Interviewer: The target is a HAD family phosphatase from Eubacteriales: MGTRLIALDLDGTLLNEKMHVSEKTRQVMELCAQRGIEIVPATGRALPAVPEEVLSLPGVHYGIFTNGAVVRDFGKNTWVSESCLSWEETIRVIEVLRRHPVIYDMYVSEGGVSETRLLAQLEEYGIPERECAYIRATRRAVTDMVEYLREKKCPVQKMNLNFKDRESKQAVRAKLEAMPEVLVTSSLPWNLELNAAGITKGSGLRNLCQYLGIEAEETMAFGDGENDWPMLEAAGIGVAMENGAPFLKERADRIAASNREDGVAEAIRRWVLI

The starting minibinder is: MDIEEVKKYIYNQLKRSYQYLAFKYLNLDEEEFYKLEDEIEKELEKFKDSEEKRKEFLRKKIEELLEKMK

Structures and outcomes here all come from comparing predicted complexes, and nothing is measured.

What do binder substitutions R16Y, N27G and F47Y do?

Designer: R16 hydrogen-bonds to the backbone of target Y125 and F163 and lies against G126 and W190. N27 touches target P246, while F47 has no steady partner. The modelled interaction gets weaker, so the starting design remains the parent on which substitutions are made. The variant cannot be placed reliably. Losing arginine's hydrogen bonds may matter, but that change isn't isolated.

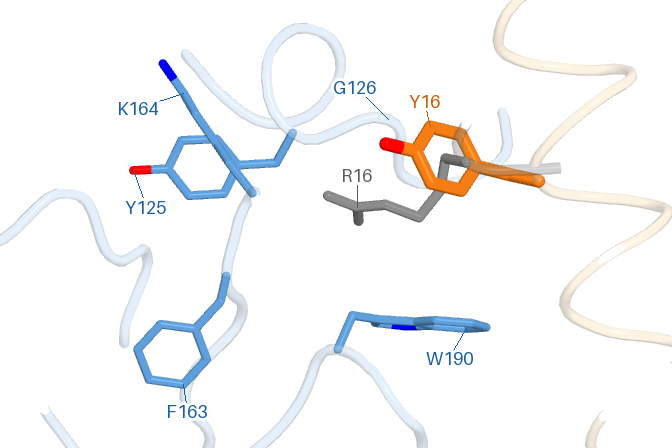
R16Y near target Y125, G126, F163 and W190, with the old side chain gray, the new one orange and target residues blue. The close-ups each come from a single predicted structure, whose polar contacts are dashed; only those that persist from model to model count as bonds in the text.

Interviewer: What about Y34V?

Designer: Y34, in the binder's second helix, rests against target R166. The variant scores below the parent and is dropped. Its position on the target is uncertain, but valine may be too short to replace the ring's broad surface.

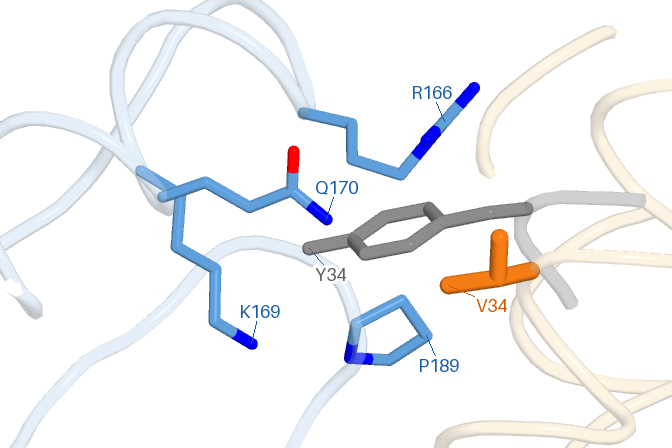
Y34V near target R166, K169, Q170 and P189.

Interviewer: And Y9K?

Designer: Y9, in the first helix, leans on target E123. This is a far better predicted binder and becomes the parent. K9 still touches E123, and its positive charge plausibly suits the target's acidic E123, E124 and E129, although no salt bridge appears. The gain comes despite binder E30 losing its salt bridge to target R173.

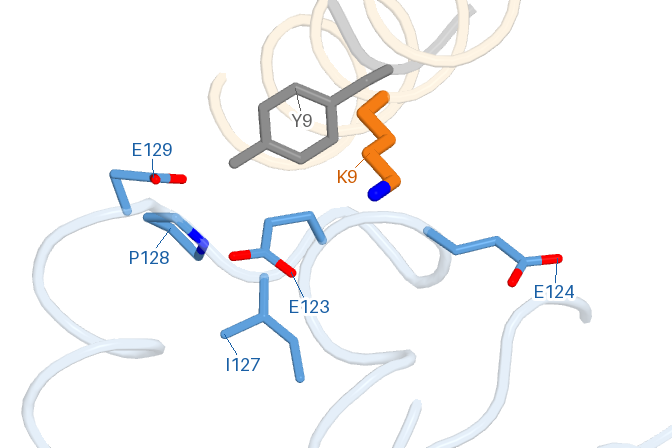
Y9K near target E123, E124 and E129.

Interviewer: How does the step with I10T, Q19N and N27G go?

Designer: In the first helix, I10 has no regular target contact and Q19 touches target W190. In this parent, loop residue N27 hydrogen-bonds to the backbone of target G244. Predicted binding weakens, and the parent stays. N19 still meets W190, but G27 only grazes target residues N243 to P246. Binder K9 loses its contact, while binder E5, R16 and K24 gain polar links to target R130, N162 and D224, respectively. Extra contacts need not mean improvement, though no single substitution can be blamed.

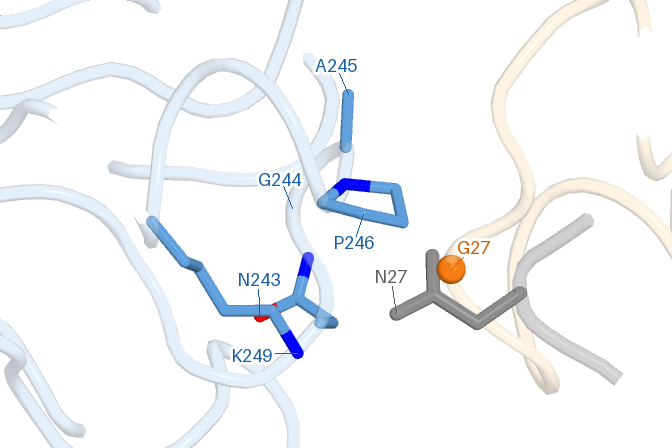
N27G near target N243, G244, A245 and P246.

Interviewer: What does I40L do?

Designer: I40, in the second helix, makes no lasting contact with the target. The variant scores about level with the parent and isn't kept. Leucine finds no target partner either, which fits a mild swap outside the interface.

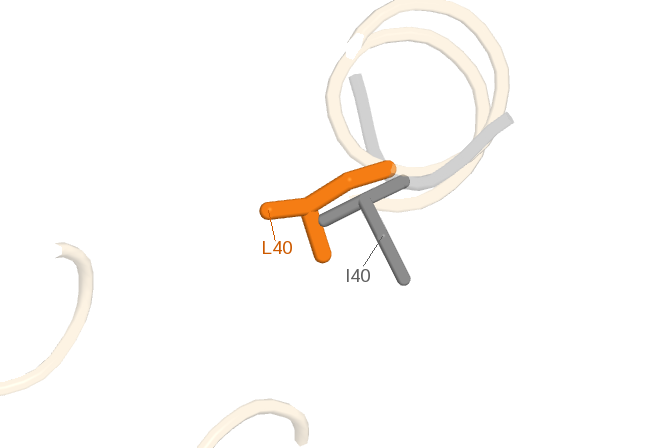
I40L, with no target residue close enough to draw.

Interviewer: What happens with Y34I?

Designer: Y34 lies against target R166 and also makes a backbone hydrogen bond with it. The modelled interaction gets far weaker, so tyrosine stays. I34 still touches R166, but the hydrogen bond disappears, as does binder E30's salt bridge to target K169. Valine and isoleucine both lack the ring and branch close to the backbone, which helices tolerate less well. Either feature could explain both results.

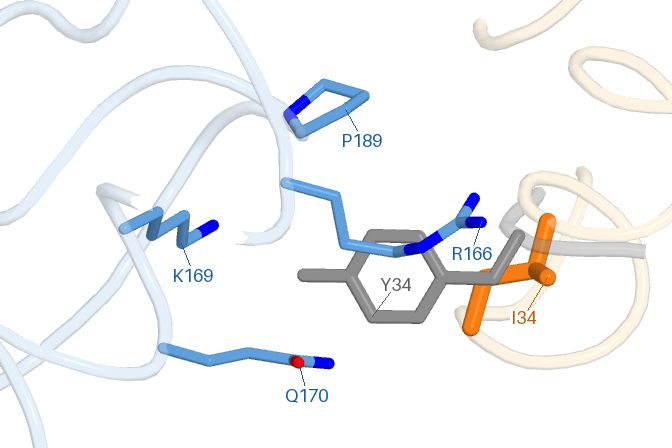
Y34I near target R166, K169, Q170 and P189.

Interviewer: And K24S, E30R and D38N together?

Designer: K24, in the first helix, just brushes target L188. In the second, E30 and D38 form salt bridges with target K169 and R166. The result is expected to be a far weaker binder and is set aside. No dependable arrangement emerges. Reversing one negative charge and removing another probably suits this basic patch badly, though the effects can't be separated.

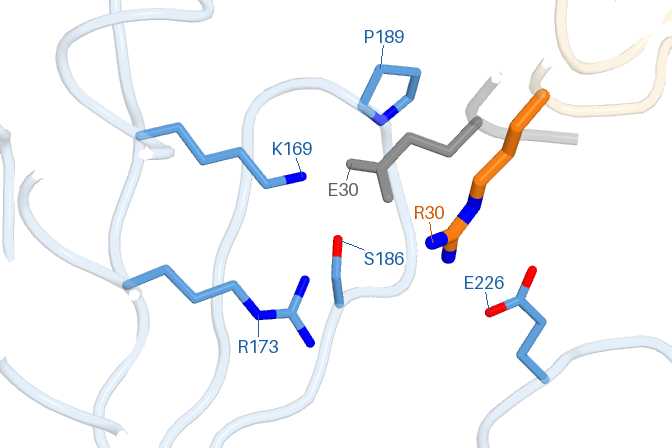
E30R, laid onto the earlier design's pose, near target K169, R173 and E226.

Interviewer: What comes of L26D, I40A and L66K?

Designer: These sit one in each helix, and none consistently touches the target. The variant scores far below the parent and is discarded. Its placement is unreliable, and contacts don't explain the loss. Shrinking or charging hydrophobic side chains may disturb the binder's own fold.

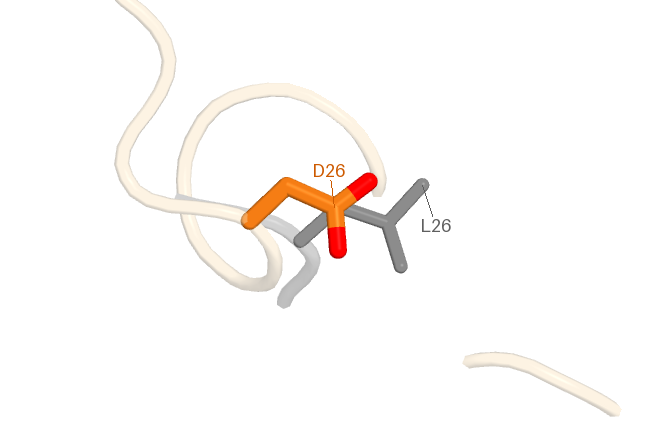
L26D, with no target residue within drawing range.

Interviewer: How about Q19E, I40L and E51I?

Designer: Q19 rests on target W190, while I40 and third-helix E51 have no steady target partners. The modelled interaction gets stronger, and all three carry forward. E19 only skims W190, and L40 and I51 stay off the interface, so contacts offer no clear reason. Since I40L alone changes little, the gain may involve the other two.

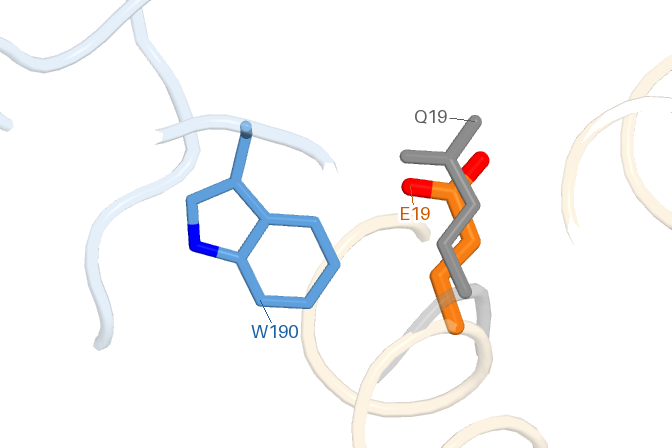
Q19E beside target W190.

Interviewer: What about a step combining K9Y, F23Y, N27G and Y34E?

Designer: K9 touches target E123, and first-helix F23 covers target L188 and P189. N27 bonds to the backbone of target G244, and Y34 engages target R166. This is a far poorer predicted binder, so the parent stands. There is no trustworthy complex to inspect. Undoing the favorable lysine and removing the ring at position 34 are both plausible causes, given the single substitutions.

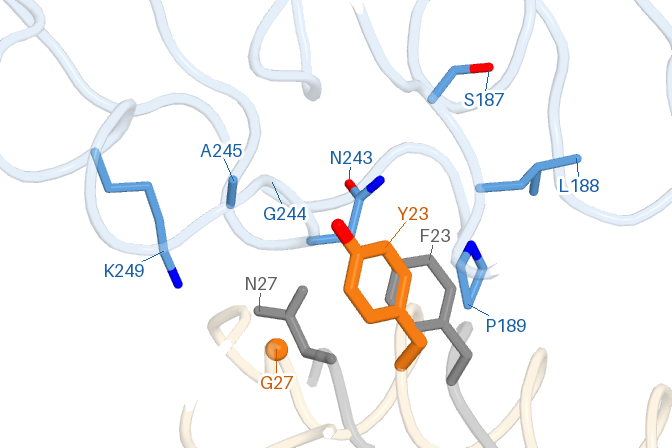
N27G and F23Y near target L188, P189, N243 and G244.

Interviewer: And D29N, F33Y and D38N?

Designer: Loop residue D29 touches target P246. In the second helix, F33 sits against target P189 and W190, and D38 pairs with target R166. The variant scores below the parent and isn't retained. N29 loses its contact, Y33 keeps both partners, and N38 makes a hydrogen bond in place of the salt bridge. Binder E30's bridge to target K169 also goes. Reduced charge pairing is a reasonable guess, but the added hydroxyl could contribute.

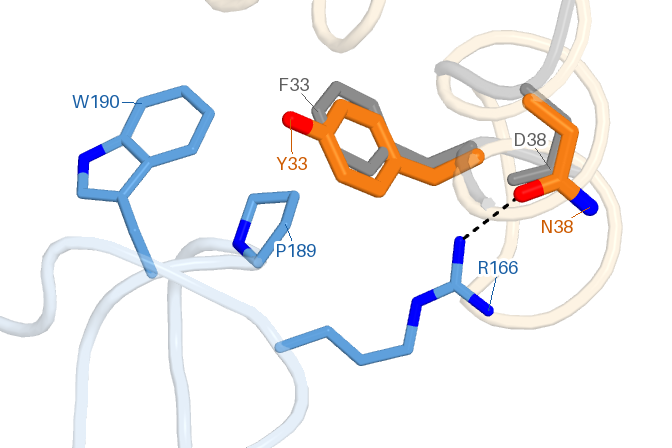
F33Y and D38N near target R166, P189 and W190.

Interviewer: What does V6A change?

Designer: V6, early in the first helix, has no persistent target contact. The modelled interaction is essentially unchanged, and the parent keeps valine. Alanine doesn't engage the target either, suggesting that the lost bulk matters little.

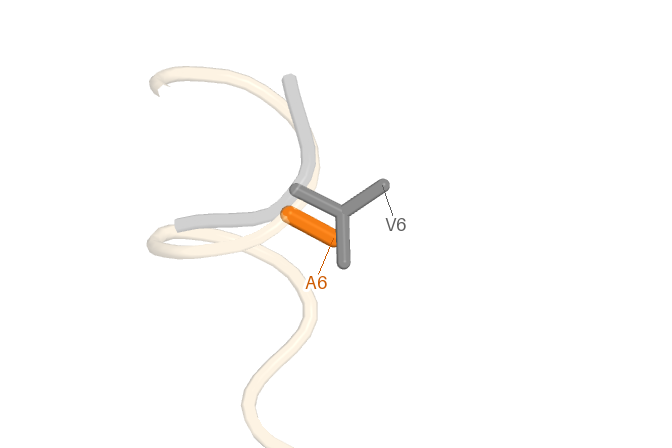
V6A, with no target residue near enough to show.

Interviewer: And V6A with N12A, L14V and K55I?

Designer: N12, in the first helix, hydrogen-bonds to the backbone of target E124. V6, L14 and third-helix K55 lack steady target contacts. The combination is expected to be a stronger binder and becomes the parent. A12 lies against E124 without the hydrogen bond, and the others remain outside the interface. Alanine may fit snugly and favor the helix, but the credit belongs to the group.

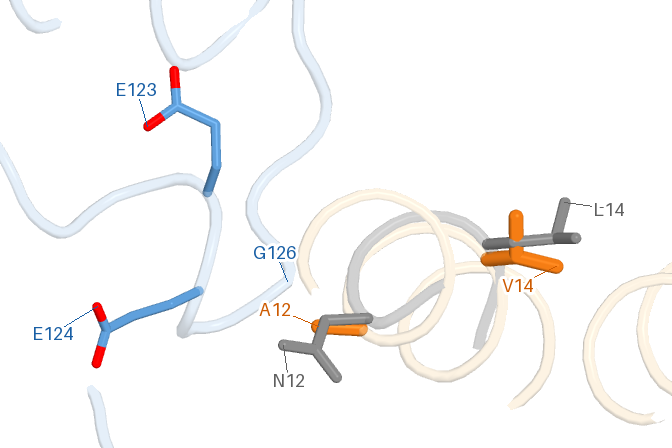
N12A and L14V with target E123, E124 and G126.

Interviewer: What follows from K9Y, R16Q, I51E and I55K?

Designer: K9 touches target E123. R16 bonds to the backbone of target Y125 and lies along G126 and W190, while I51 and I55 have no regular target partners. Predicted binding gets far weaker, and none of these is kept. Q16 retains arginine's contacts, and Y9 touches target E123 and E124. Binder A12 loses E124 and Q13 loses E123, which binder M1 now meets. Removing two positive charges beside an acidic stretch may be costly even when contacts survive, though the third-helix reversals could matter too.

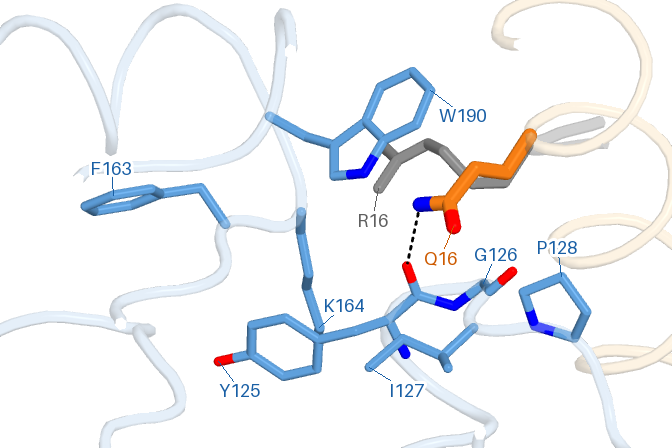
R16Q near target Y125, G126, F163 and W190.

Interviewer: Which design comes out best overall?

Designer: The one carrying V6A, Y9K, N12A, L14V, Q19E, I40L, E51I and K55I. It is a far better predicted binder than the start, with a confidently modelled interface.

Its sequence is: MDIEEAKKKIYAQVKRSYEYLAFKYLNLDEEEFYKLEDELEKELEKFKDSIEKRIEFLRKKIEELLEKMK

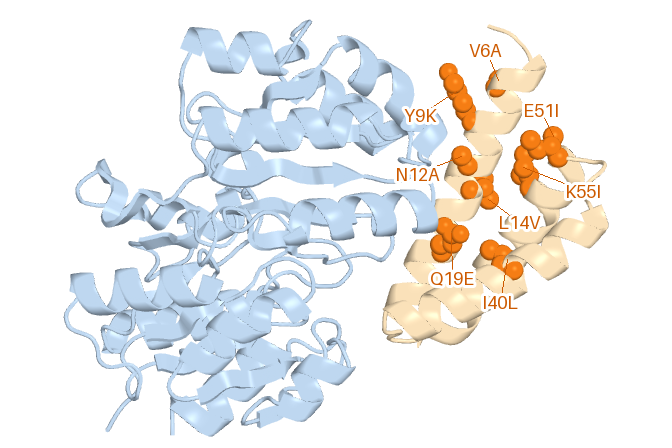
The whole final complex, with the target pale blue, the binder pale orange and side chains that differ from the start as orange spheres.

Interviewer: What does this target want from a binder?

Designer: Along the target's E123 to I127, the predictions favor lysine over tyrosine at binder position 9, the only gain traced to one substitution. Beside it sit a small A12, and Q13 and R16, whose polar side chains bond to the target's backbone.

In the middle, the binder's aromatic Y20, F23 and F33 cover the target's hydrophobic L188, P189 and W190, with binder E19 also against W190. Binder N27 bonds to the backbone of target G244. Facing the target's basic R166 and K169, the predictions favor acidic E30, E37 and D38, plus tyrosine at 34. Support for Q13, Y20 and E37 comes from contacts alone.

The clearest thing to avoid is valine or isoleucine at 34. From combined substitutions, the predictions also caution against removing the acids at 30 and 38, replacing R16, putting glycine at 27, or making hydrophobic positions 26, 40 and 66 small or charged.